Designing a minibinder against a DUF2461 domain-containing protein

The site on this target, a DUF2461 domain-containing protein from Cytophagales, poses a mixed chemical problem. Hydrophobic side chains need covering, an exposed strand offers backbone hydrogen bonds, and arginines lie around the margins. A binder must suit all of these with one fold.

Target sequence: MALFLLHKNDRSQTDPEPYKRRFGSGLVPGGRHAERAGYYLALSPDGQSWLRAGRFTPTPAELAAIRQEIHYSSDEFHRRIEDPELLRHFPNALDMSAPQLTRPPRGYAADDPELPWLKLKSFGVGRLFSDEEALGPDFIDRVVAGIAAARPWVEFLNTALHAE

Starting binder, 78 residues: MKLKRYALALIEVMLKFGGESWPLYVRVENNDKVKGADLEWDEDLKEKLEEAREKIEEAESEEEVVEALEELFEEEEE

Structure prediction before any mutation:
Amino acid sequence: MALFLLHKNDRSQTDPEPYKRRFGSGLVPGGRHAERAGYYLALSPDGQSWLRAGRFTPTPAELAAIRQEIHYSSDEFHRRIEDPELLRHFPNALDMSAPQLTRPPRGYAADDPELPWLKLKSFGVGRLFSDEEALGPDFIDRVVAGIAAARPWVEFLNTALHAE
Amino acid sequence: MKLKRYALALIEVMLKFGGESWPLYVRVENNDKVKGADLEWDEDLKEKLEEAREKIEEAESEEEVVEALEELFEEEEE
Repeated sequence: MALFLLHKNDRSQTDPEPYKRRFGSGLVPGGRHAERAGYYLALSPDGQSWLRAGRFTPTPAELAAIRQEIHYSSDEFHRRIEDPELLRHFPNALDMSAPQLTRPPRGYAADDPELPWLKLKSFGVGRLFSDEEALGPDFIDRVVAGIAAARPWVEFLNTALHAE
Repeated sequence: MKLKRYALALIEVMLKFGGESWPLYVRVENNDKVKGADLEWDEDLKEKLEEAREKIEEAESEEEVVEALEELFEEEEE
């Protein structure tokens, strides 16, 4: 699904704030329905602004494609996800604490060196911005630099998803 | 106002990355109403974004900021 999930938080008579506003944009090769990794920006008050990049809700077929790329191109996978420039902007890298498979995916051995990453169900990086950061004078430059830093990772994913 | 600055930041990001050969996906959520579309990058979209920026810079209310962004989805399949 899109990173800019709807949250119905309409003003009721008990809520003093008149509007809940969130703005979002995505840069996705072929558009948001093309089954590609992309870049996603959300802008919202109360520290809810964020930049994310990757593929967050892959289908089973997409998972299989990404896992095959990780397995057969493991050196390139690690080079891209462990890139110091990526980690400067996205210090948590892939979220290894998110829900994942409890057993090896079908077709992969339990002793596969890449098994911790093969078990993931989501392949994205993300960071939050405080309101101060989002309203600060260098915010646009930080977003641009974050997208540039994540591009090699997004391209790795899209190589997997575009493999022919 | 804070909303104005968020809206201007969104516009500037779209202008900086619009030429990347990919459709932009834009989404505006205003309470229960959500508008969004894939926007094809071309000179017309660039002009609309620049016009929206000007309207947002001159806006005097949050409603005017939201309206300026929602005009990007002014559909008119023409």

The binder lays its first helix against the target's hydrophobic surface, pairs its first strand with target residues 20 to 26, and brings its third helix near target R21 and F23. All structures and outcomes here are computed, and none has been checked by experiment. Each candidate is made from, and compared with, the current lead, initially the starting design. Substitutions always refer to the binder.

Candidate 1. W22F+V26L+V66L seems to leave predicted affinity intact. In the binder's loop, F22 covers target V28 and P29 as tryptophan did, and adds L27. Strand residue 26 stays peripheral, while L66 in the third helix extends from target R21 to F23. These conservative exchanges bring no net gain, and the starting design stays.

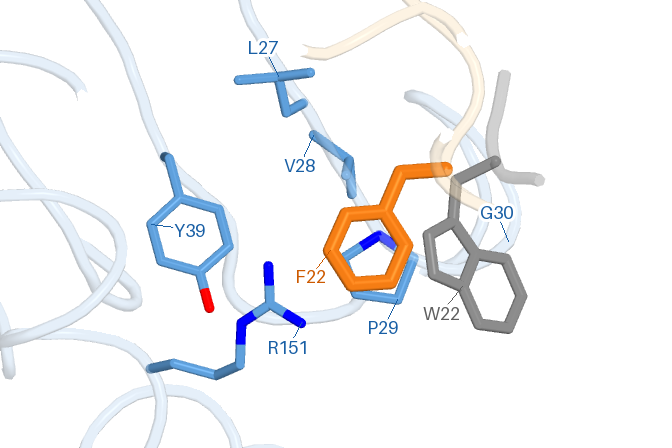
W22F beside target L27, V28, P29 and Y39, with the old side chain gray, the new one orange and target residues blue. In every panel, a dashed line is a polar contact in that particular model; only those that persist from model to model count as bonds in the text.

Candidate 2. N31G is likely an improvement in predicted binding. This loop residue gives up its side-chain contacts with target Y19 and the K20 backbone, but keeps its backbone hydrogen bond to K20. Glycine's flexibility may let the end of the paired strand settle more comfortably. N31G enters the current lead.

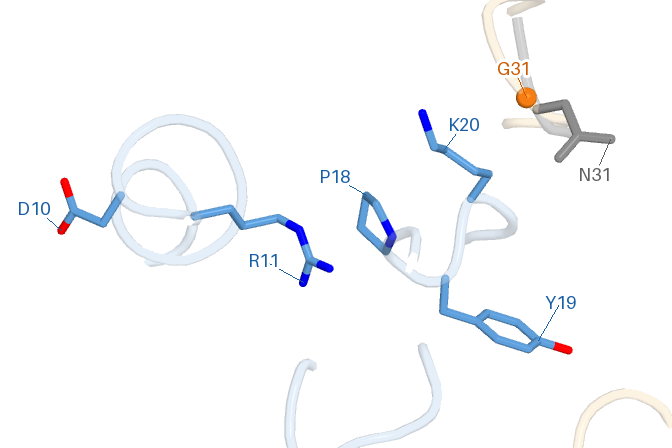
N31G with target P18, Y19 and K20.

Candidate 3. Y25H is predicted to hurt binding. Histidine preserves the binder strand's backbone bonds to target S25 and G26 and adds a hydrogen bond to R32, but no longer rests against S25. The larger tyrosine ring probably covers this flat stretch better, so Y25 stays.

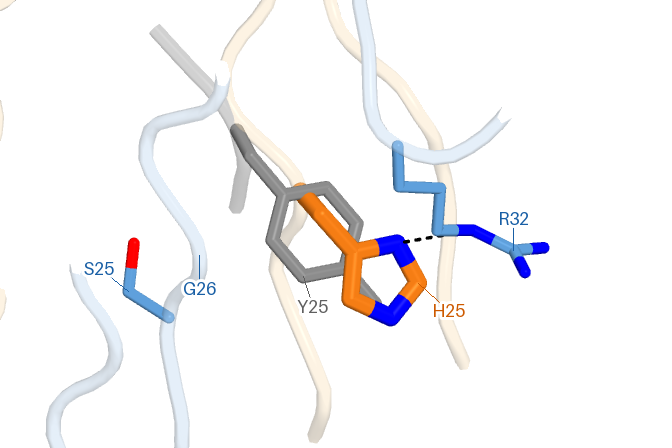
Y25H with target S25, G26 and R32.

Candidate 4. Y6L seems to leave modelled affinity unchanged. On the first helix, leucine meets the same target residues as tyrosine, L43, S44, P45, A134 and L135, but cannot hydrogen-bond to D131. Hydrophobic filling apparently matters more here than the hydroxyl. With nothing gained, Y6 remains.

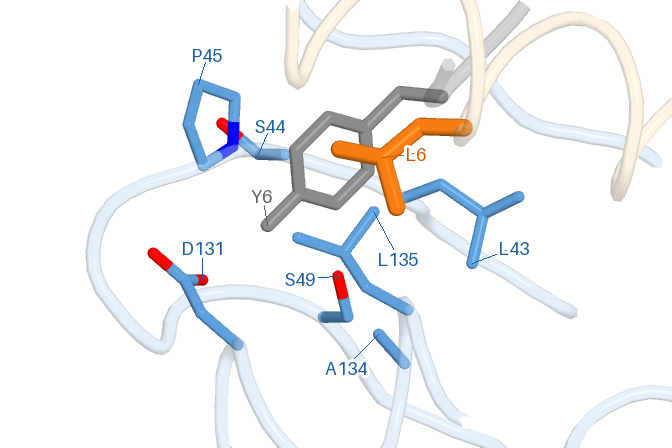
Y6L among target L43, S44, P45, D131, A134 and L135.

Candidate 5. L3I is likely a setback for predicted binding and is dropped. Both isomers touch target R21 and F23 from the first helix, so the contacts do not explain the loss. Isoleucine branches closer to the backbone, which may suit the helix less well.

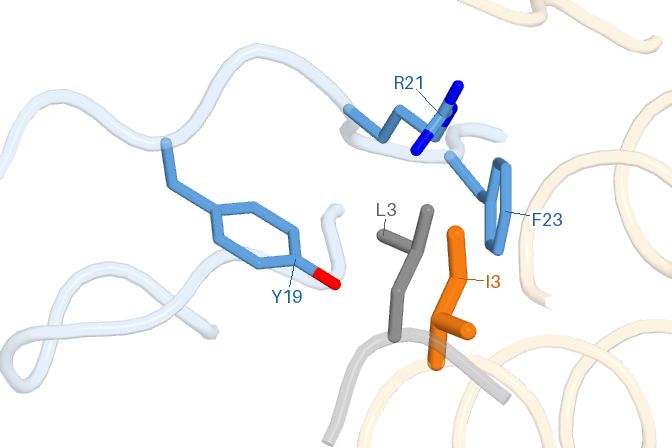
L3I with target Y19, R21 and F23.

Candidate 6. L10M+E29L+E63R is predicted to hurt binding greatly. M10 keeps the first helix's contacts around target F23 and reaches L3 and L41 too. However, strand residue 29 loses its backbone bond to target R22, and reversing the charge at helix position 63 removes a salt bridge to R21. The binder shifts. No single cause can be isolated, and the set is discarded.

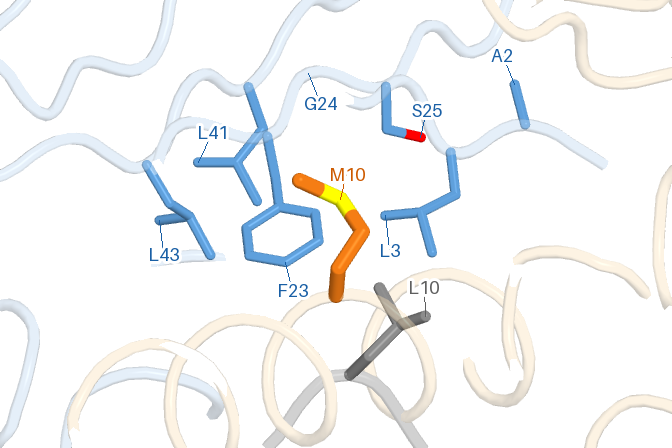
L10M with target L3, F23, G24, S25, L41 and L43.

Candidate 7. W22K seems to enhance predicted affinity. Tryptophan lay against target L27, V28, P29 and Y39; lysine abandons that patch and forms a backbone hydrogen bond with G30. Neighbouring binder S21 now touches target L27 and bonds to the V28 backbone. Removing the bulky ring may let the loop sit closer. W22K joins N31G in the current lead.

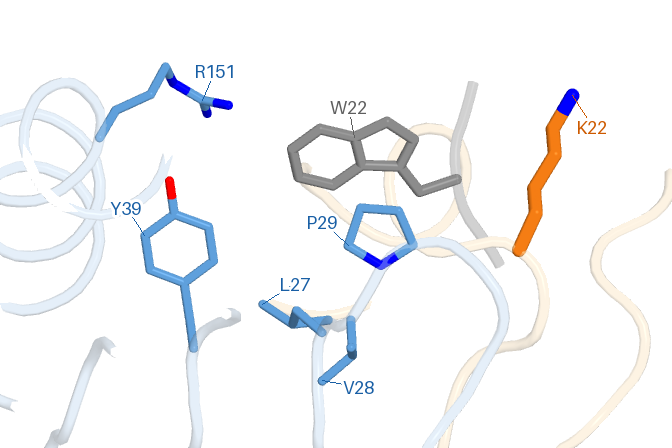
W22K near target L27, V28, P29 and Y39.

Candidate 8. R5H+E29M+L69A is likely a major setback for predicted binding. H5 moves the first helix's hydrogen bond from the backbone of target L135 to that of A134, and M29 preserves strand pairing with R22. In the third helix, A69 still touches target F23, but binder V66 no longer does. Thinner cover over F23 may contribute, though the effects are entangled. None is kept.

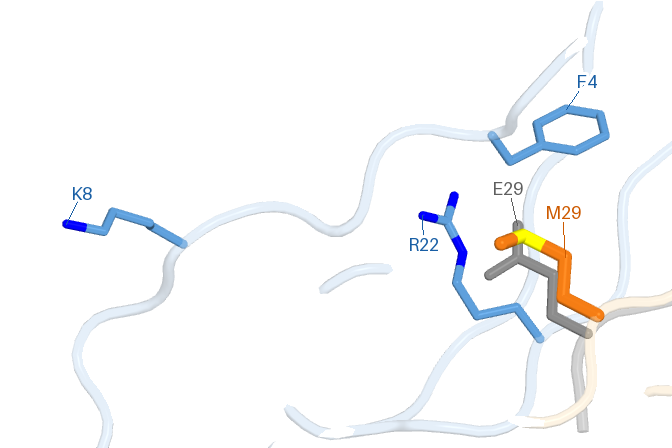
E29M with target F4, K8 and R22.

Candidate 9. S21I+Y25H+N30D is predicted to hurt binding severely and is rejected. At the end of the first helix, I21 trades serine's hydrogen bond to target V28 for hydrophobic contact. H25 loses tyrosine's packing against target G26 and R32, while strand residue D30 gains a salt bridge to R21. Y25H was unfavorable alone, but the others may deepen the loss.

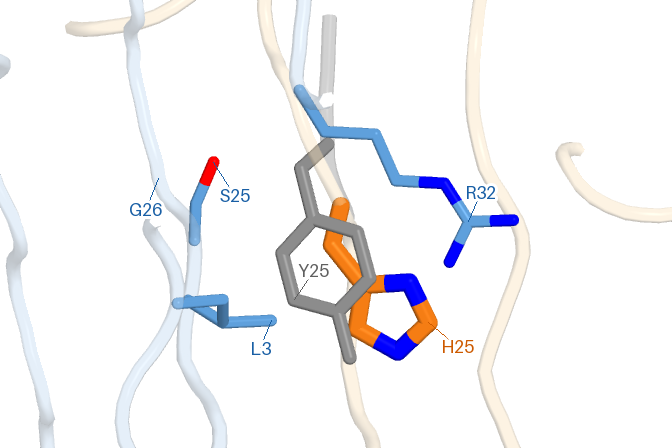
Y25H with target L3, S25, G26 and R32.

Candidate 10. P23R seems to diminish predicted affinity. Proline, at the start of the binder's strand, fits against target G30 and G31, whereas arginine only grazes the area. A long, positive side chain is plausibly a poor match for a glycine loop beside target R32. The current lead keeps proline.

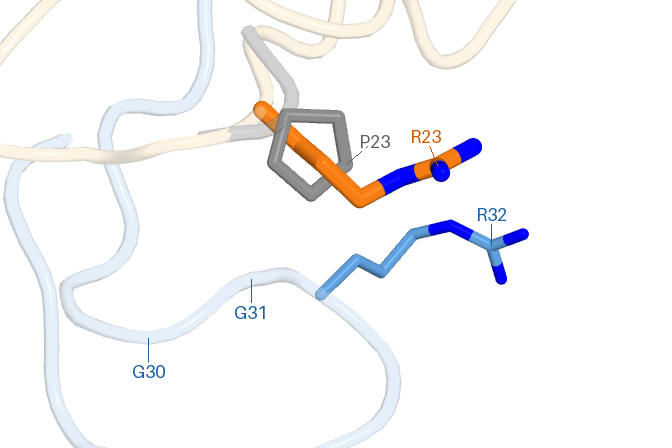
P23R with target G30, G31 and R32.

Candidate 11. F17L is likely a wash for predicted binding. Leucine on the first helix retains target L27 and V144 but falls short of I147, while binder V13 picks up target I140. This patch appears to accept a smaller hydrophobic group. F17 stays.

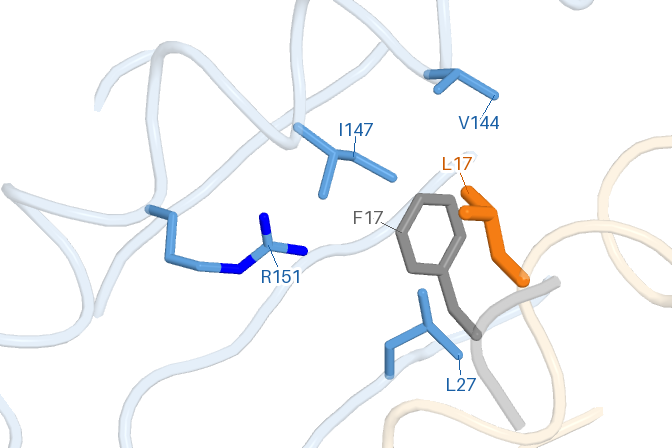
F17L with target L27, V144, I147 and R151.

Candidate 12. R5K+M14E+V65L is predicted to hurt binding badly. K5 loses arginine's hydrogen bond to the target L135 backbone. Along the same helix, E14 replaces packing against target S25 with a hydrogen bond. As the binder shifts, residue 65 leaves target F23, as do binder L10 and V66. Uncovering that ring and placing a charge in the interface could both be costly. All three are dropped.

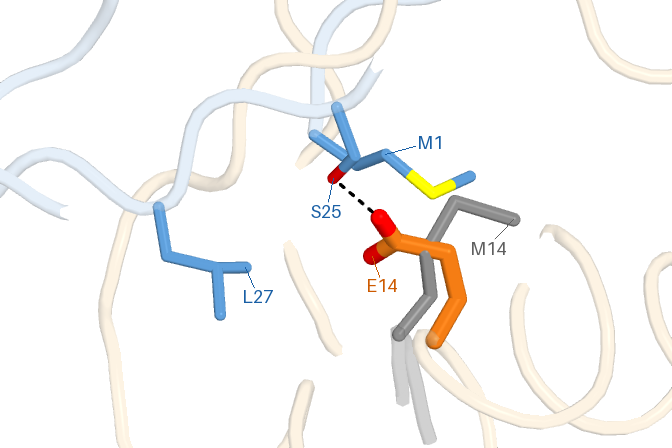
M14E with target M1, S25 and L27.

Candidate 13. K2Y seems to diminish predicted affinity sharply. Lysine, at the start of the first helix, touched only target L135. Tyrosine also reaches L43, S44 and P45 and hydrogen-bonds to D131, but the binder shifts and its Y6 loses target A134 and L135. The new ring appears to compete for the pocket Y6 occupies, and it is not adopted.

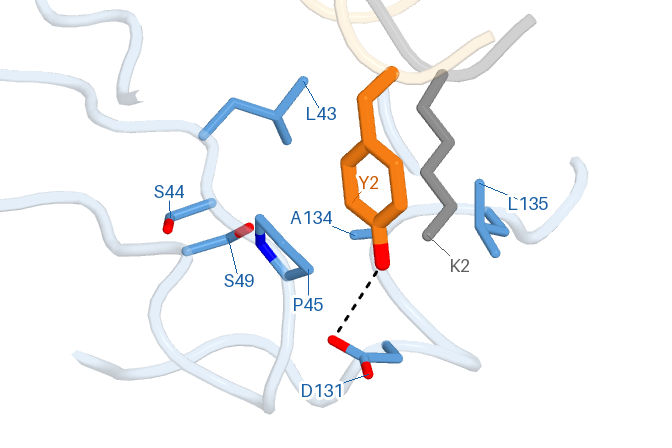
K2Y with target L43, S44, P45, D131 and L135, the old binder overlaid on the new pose.

Candidate 14. N30F is likely a wash in the predictions. At the end of the binder's strand, phenylalanine gives up the hydrogen bond to target R21, stays against that residue and adds Y19. Aromatic contact may roughly repay the lost bond. The current lead is unchanged.

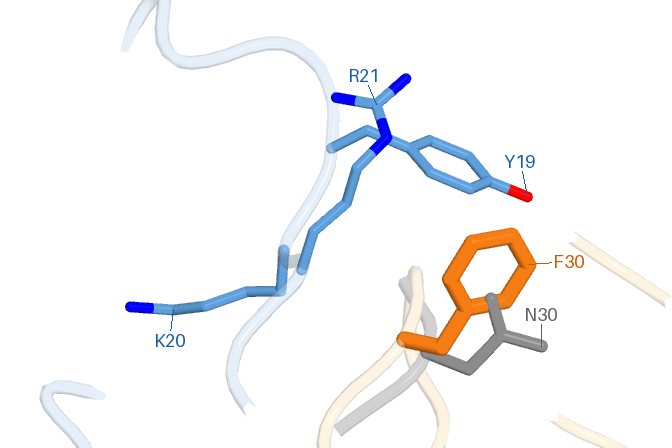
N30F with target Y19, K20 and R21.

Candidate 15. K22G+L24R+V26A is predicted to hurt binding. G22 loses the backbone bond to target G30, and binder S21 lets go of L27 and V28. In the strand, R24 gains contact with target L27, while A26 remains marginal. A looser loop or a weakened binder core could be responsible. The set is discarded.

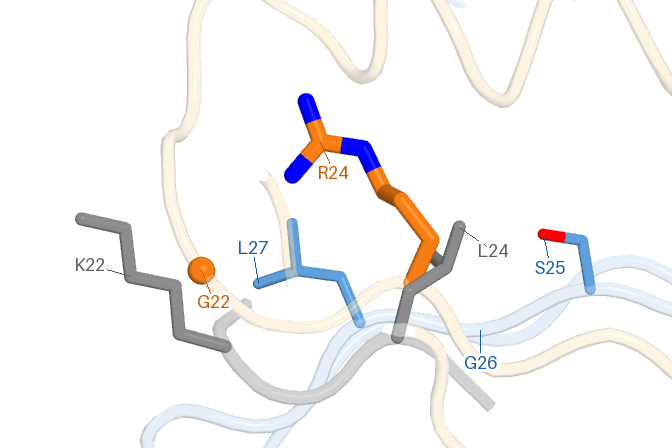
L24R and K22G with target S25, G26 and L27.

Candidate 16. E29D+N30D+L69E seems to diminish predicted affinity drastically and is rejected. The original residues engaged target R22, R21 and F23, respectively, but the variant has no reliable placement, so its contacts cannot be read. Putting a carboxylate against the F23 ring is one plausible liability.

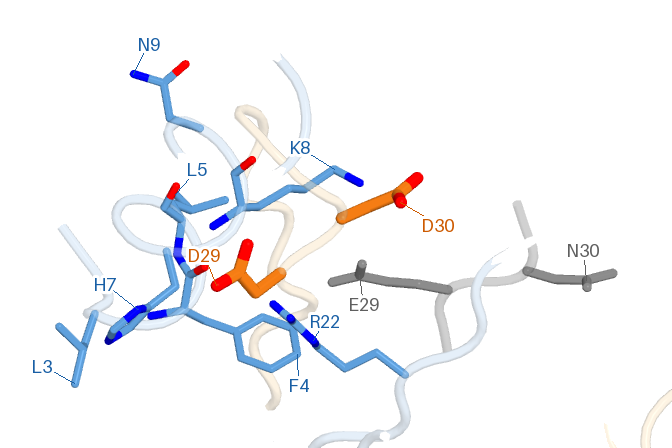
E29D and N30D with target F4, K8 and R22, the variant overlaid on the earlier design's pose.

Candidate 17. L69N is likely a major setback for predicted binding. Asparagine still touches target F23, but the binder shifts, losing hydrogen bonds from its R27 to target G24 and from its S21 to target V28. Together with the alanine and glutamate variants, this isolated change suggests that position 69 needs a substantial nonpolar side chain. Leucine stays.

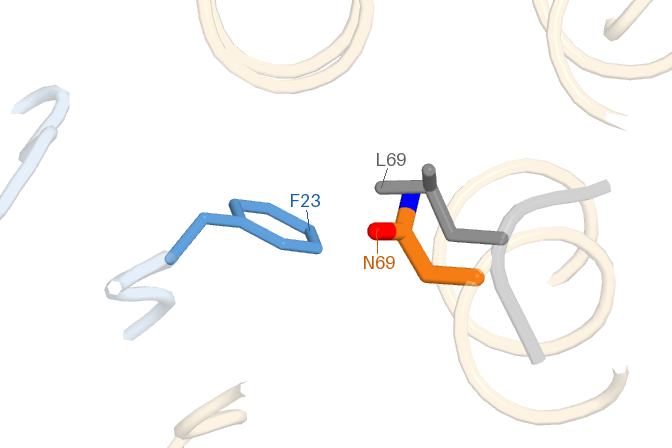
L69N beside target F23.

Candidate 18. K2W+P23T+V66Y is predicted to help binding. W2 spans target R21, P45 and L135 and, unlike tyrosine there, leaves binder Y6 in its pocket. T23 keeps proline's contacts with target G30 and G31 and hydrogen-bonds to the G30 backbone, although binder K22 loses its own bond there. Y66 presents a broader surface than valine to target R21 and F23. Credit belongs to the set, which enters the current lead.

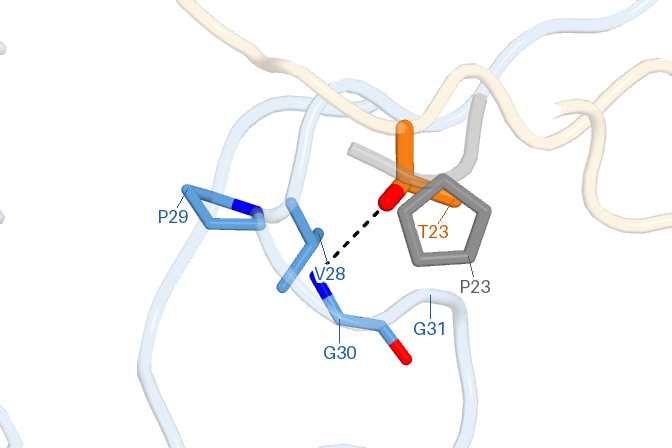
P23T with target V28, P29, G30 and G31.

The best design overall carries K2W+W22K+P23T+N31G+V66Y. Its predicted binding is far better than that of the starting design, and its interface is modelled with confidence.

Final sequence: MWLKRYALALIEVMLKFGGESKTLYVRVENGDKVKGADLEWDEDLKEKLEEAREKIEEAESEEEVYEALEELFEEEEE

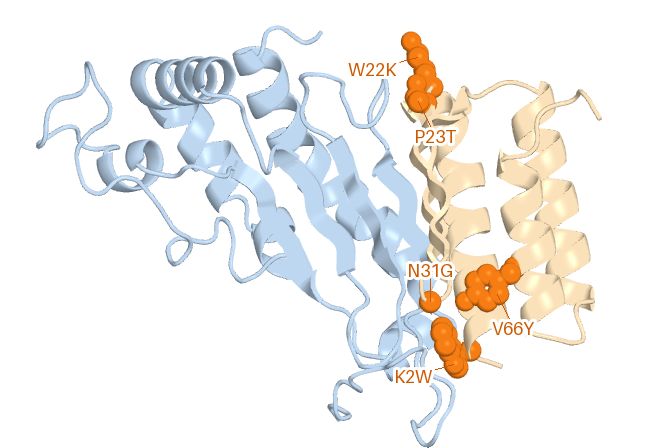
The final complex, with the target pale blue, the binder pale orange and side chains that differ from the start as orange spheres.

The predictions favor a hydrophobic enclosure around target F23, built from binder L3, Y6, A7, L10, V28, Y66 and L69. Leucine is preferred to isoleucine at position 3 and to asparagine at 69. The first helix also covers the neighbouring nonpolar surface, where positions 6 and 17 accept either their aromatic residues or leucine. At the margins, the favored design retains hydrogen bonding from binder R5 to target L135, and salt bridges from binder E20 and E62 to target R151 and R21, though none is tested in isolation.

The predictions also favor continuous backbone pairing, from binder positions 25, 27, 29 and 31 to target G26, G24, R22 and K20. Tyrosine suits position 25, glycine 31, lysine 22, and a compact proline or threonine 23. They disfavor small or polar residues at 69, histidine at 25, arginine at 23 and tyrosine at 2. Added contacts appear to be worth little when they displace the binder from its hydrophobic seat or disturb the paired strand.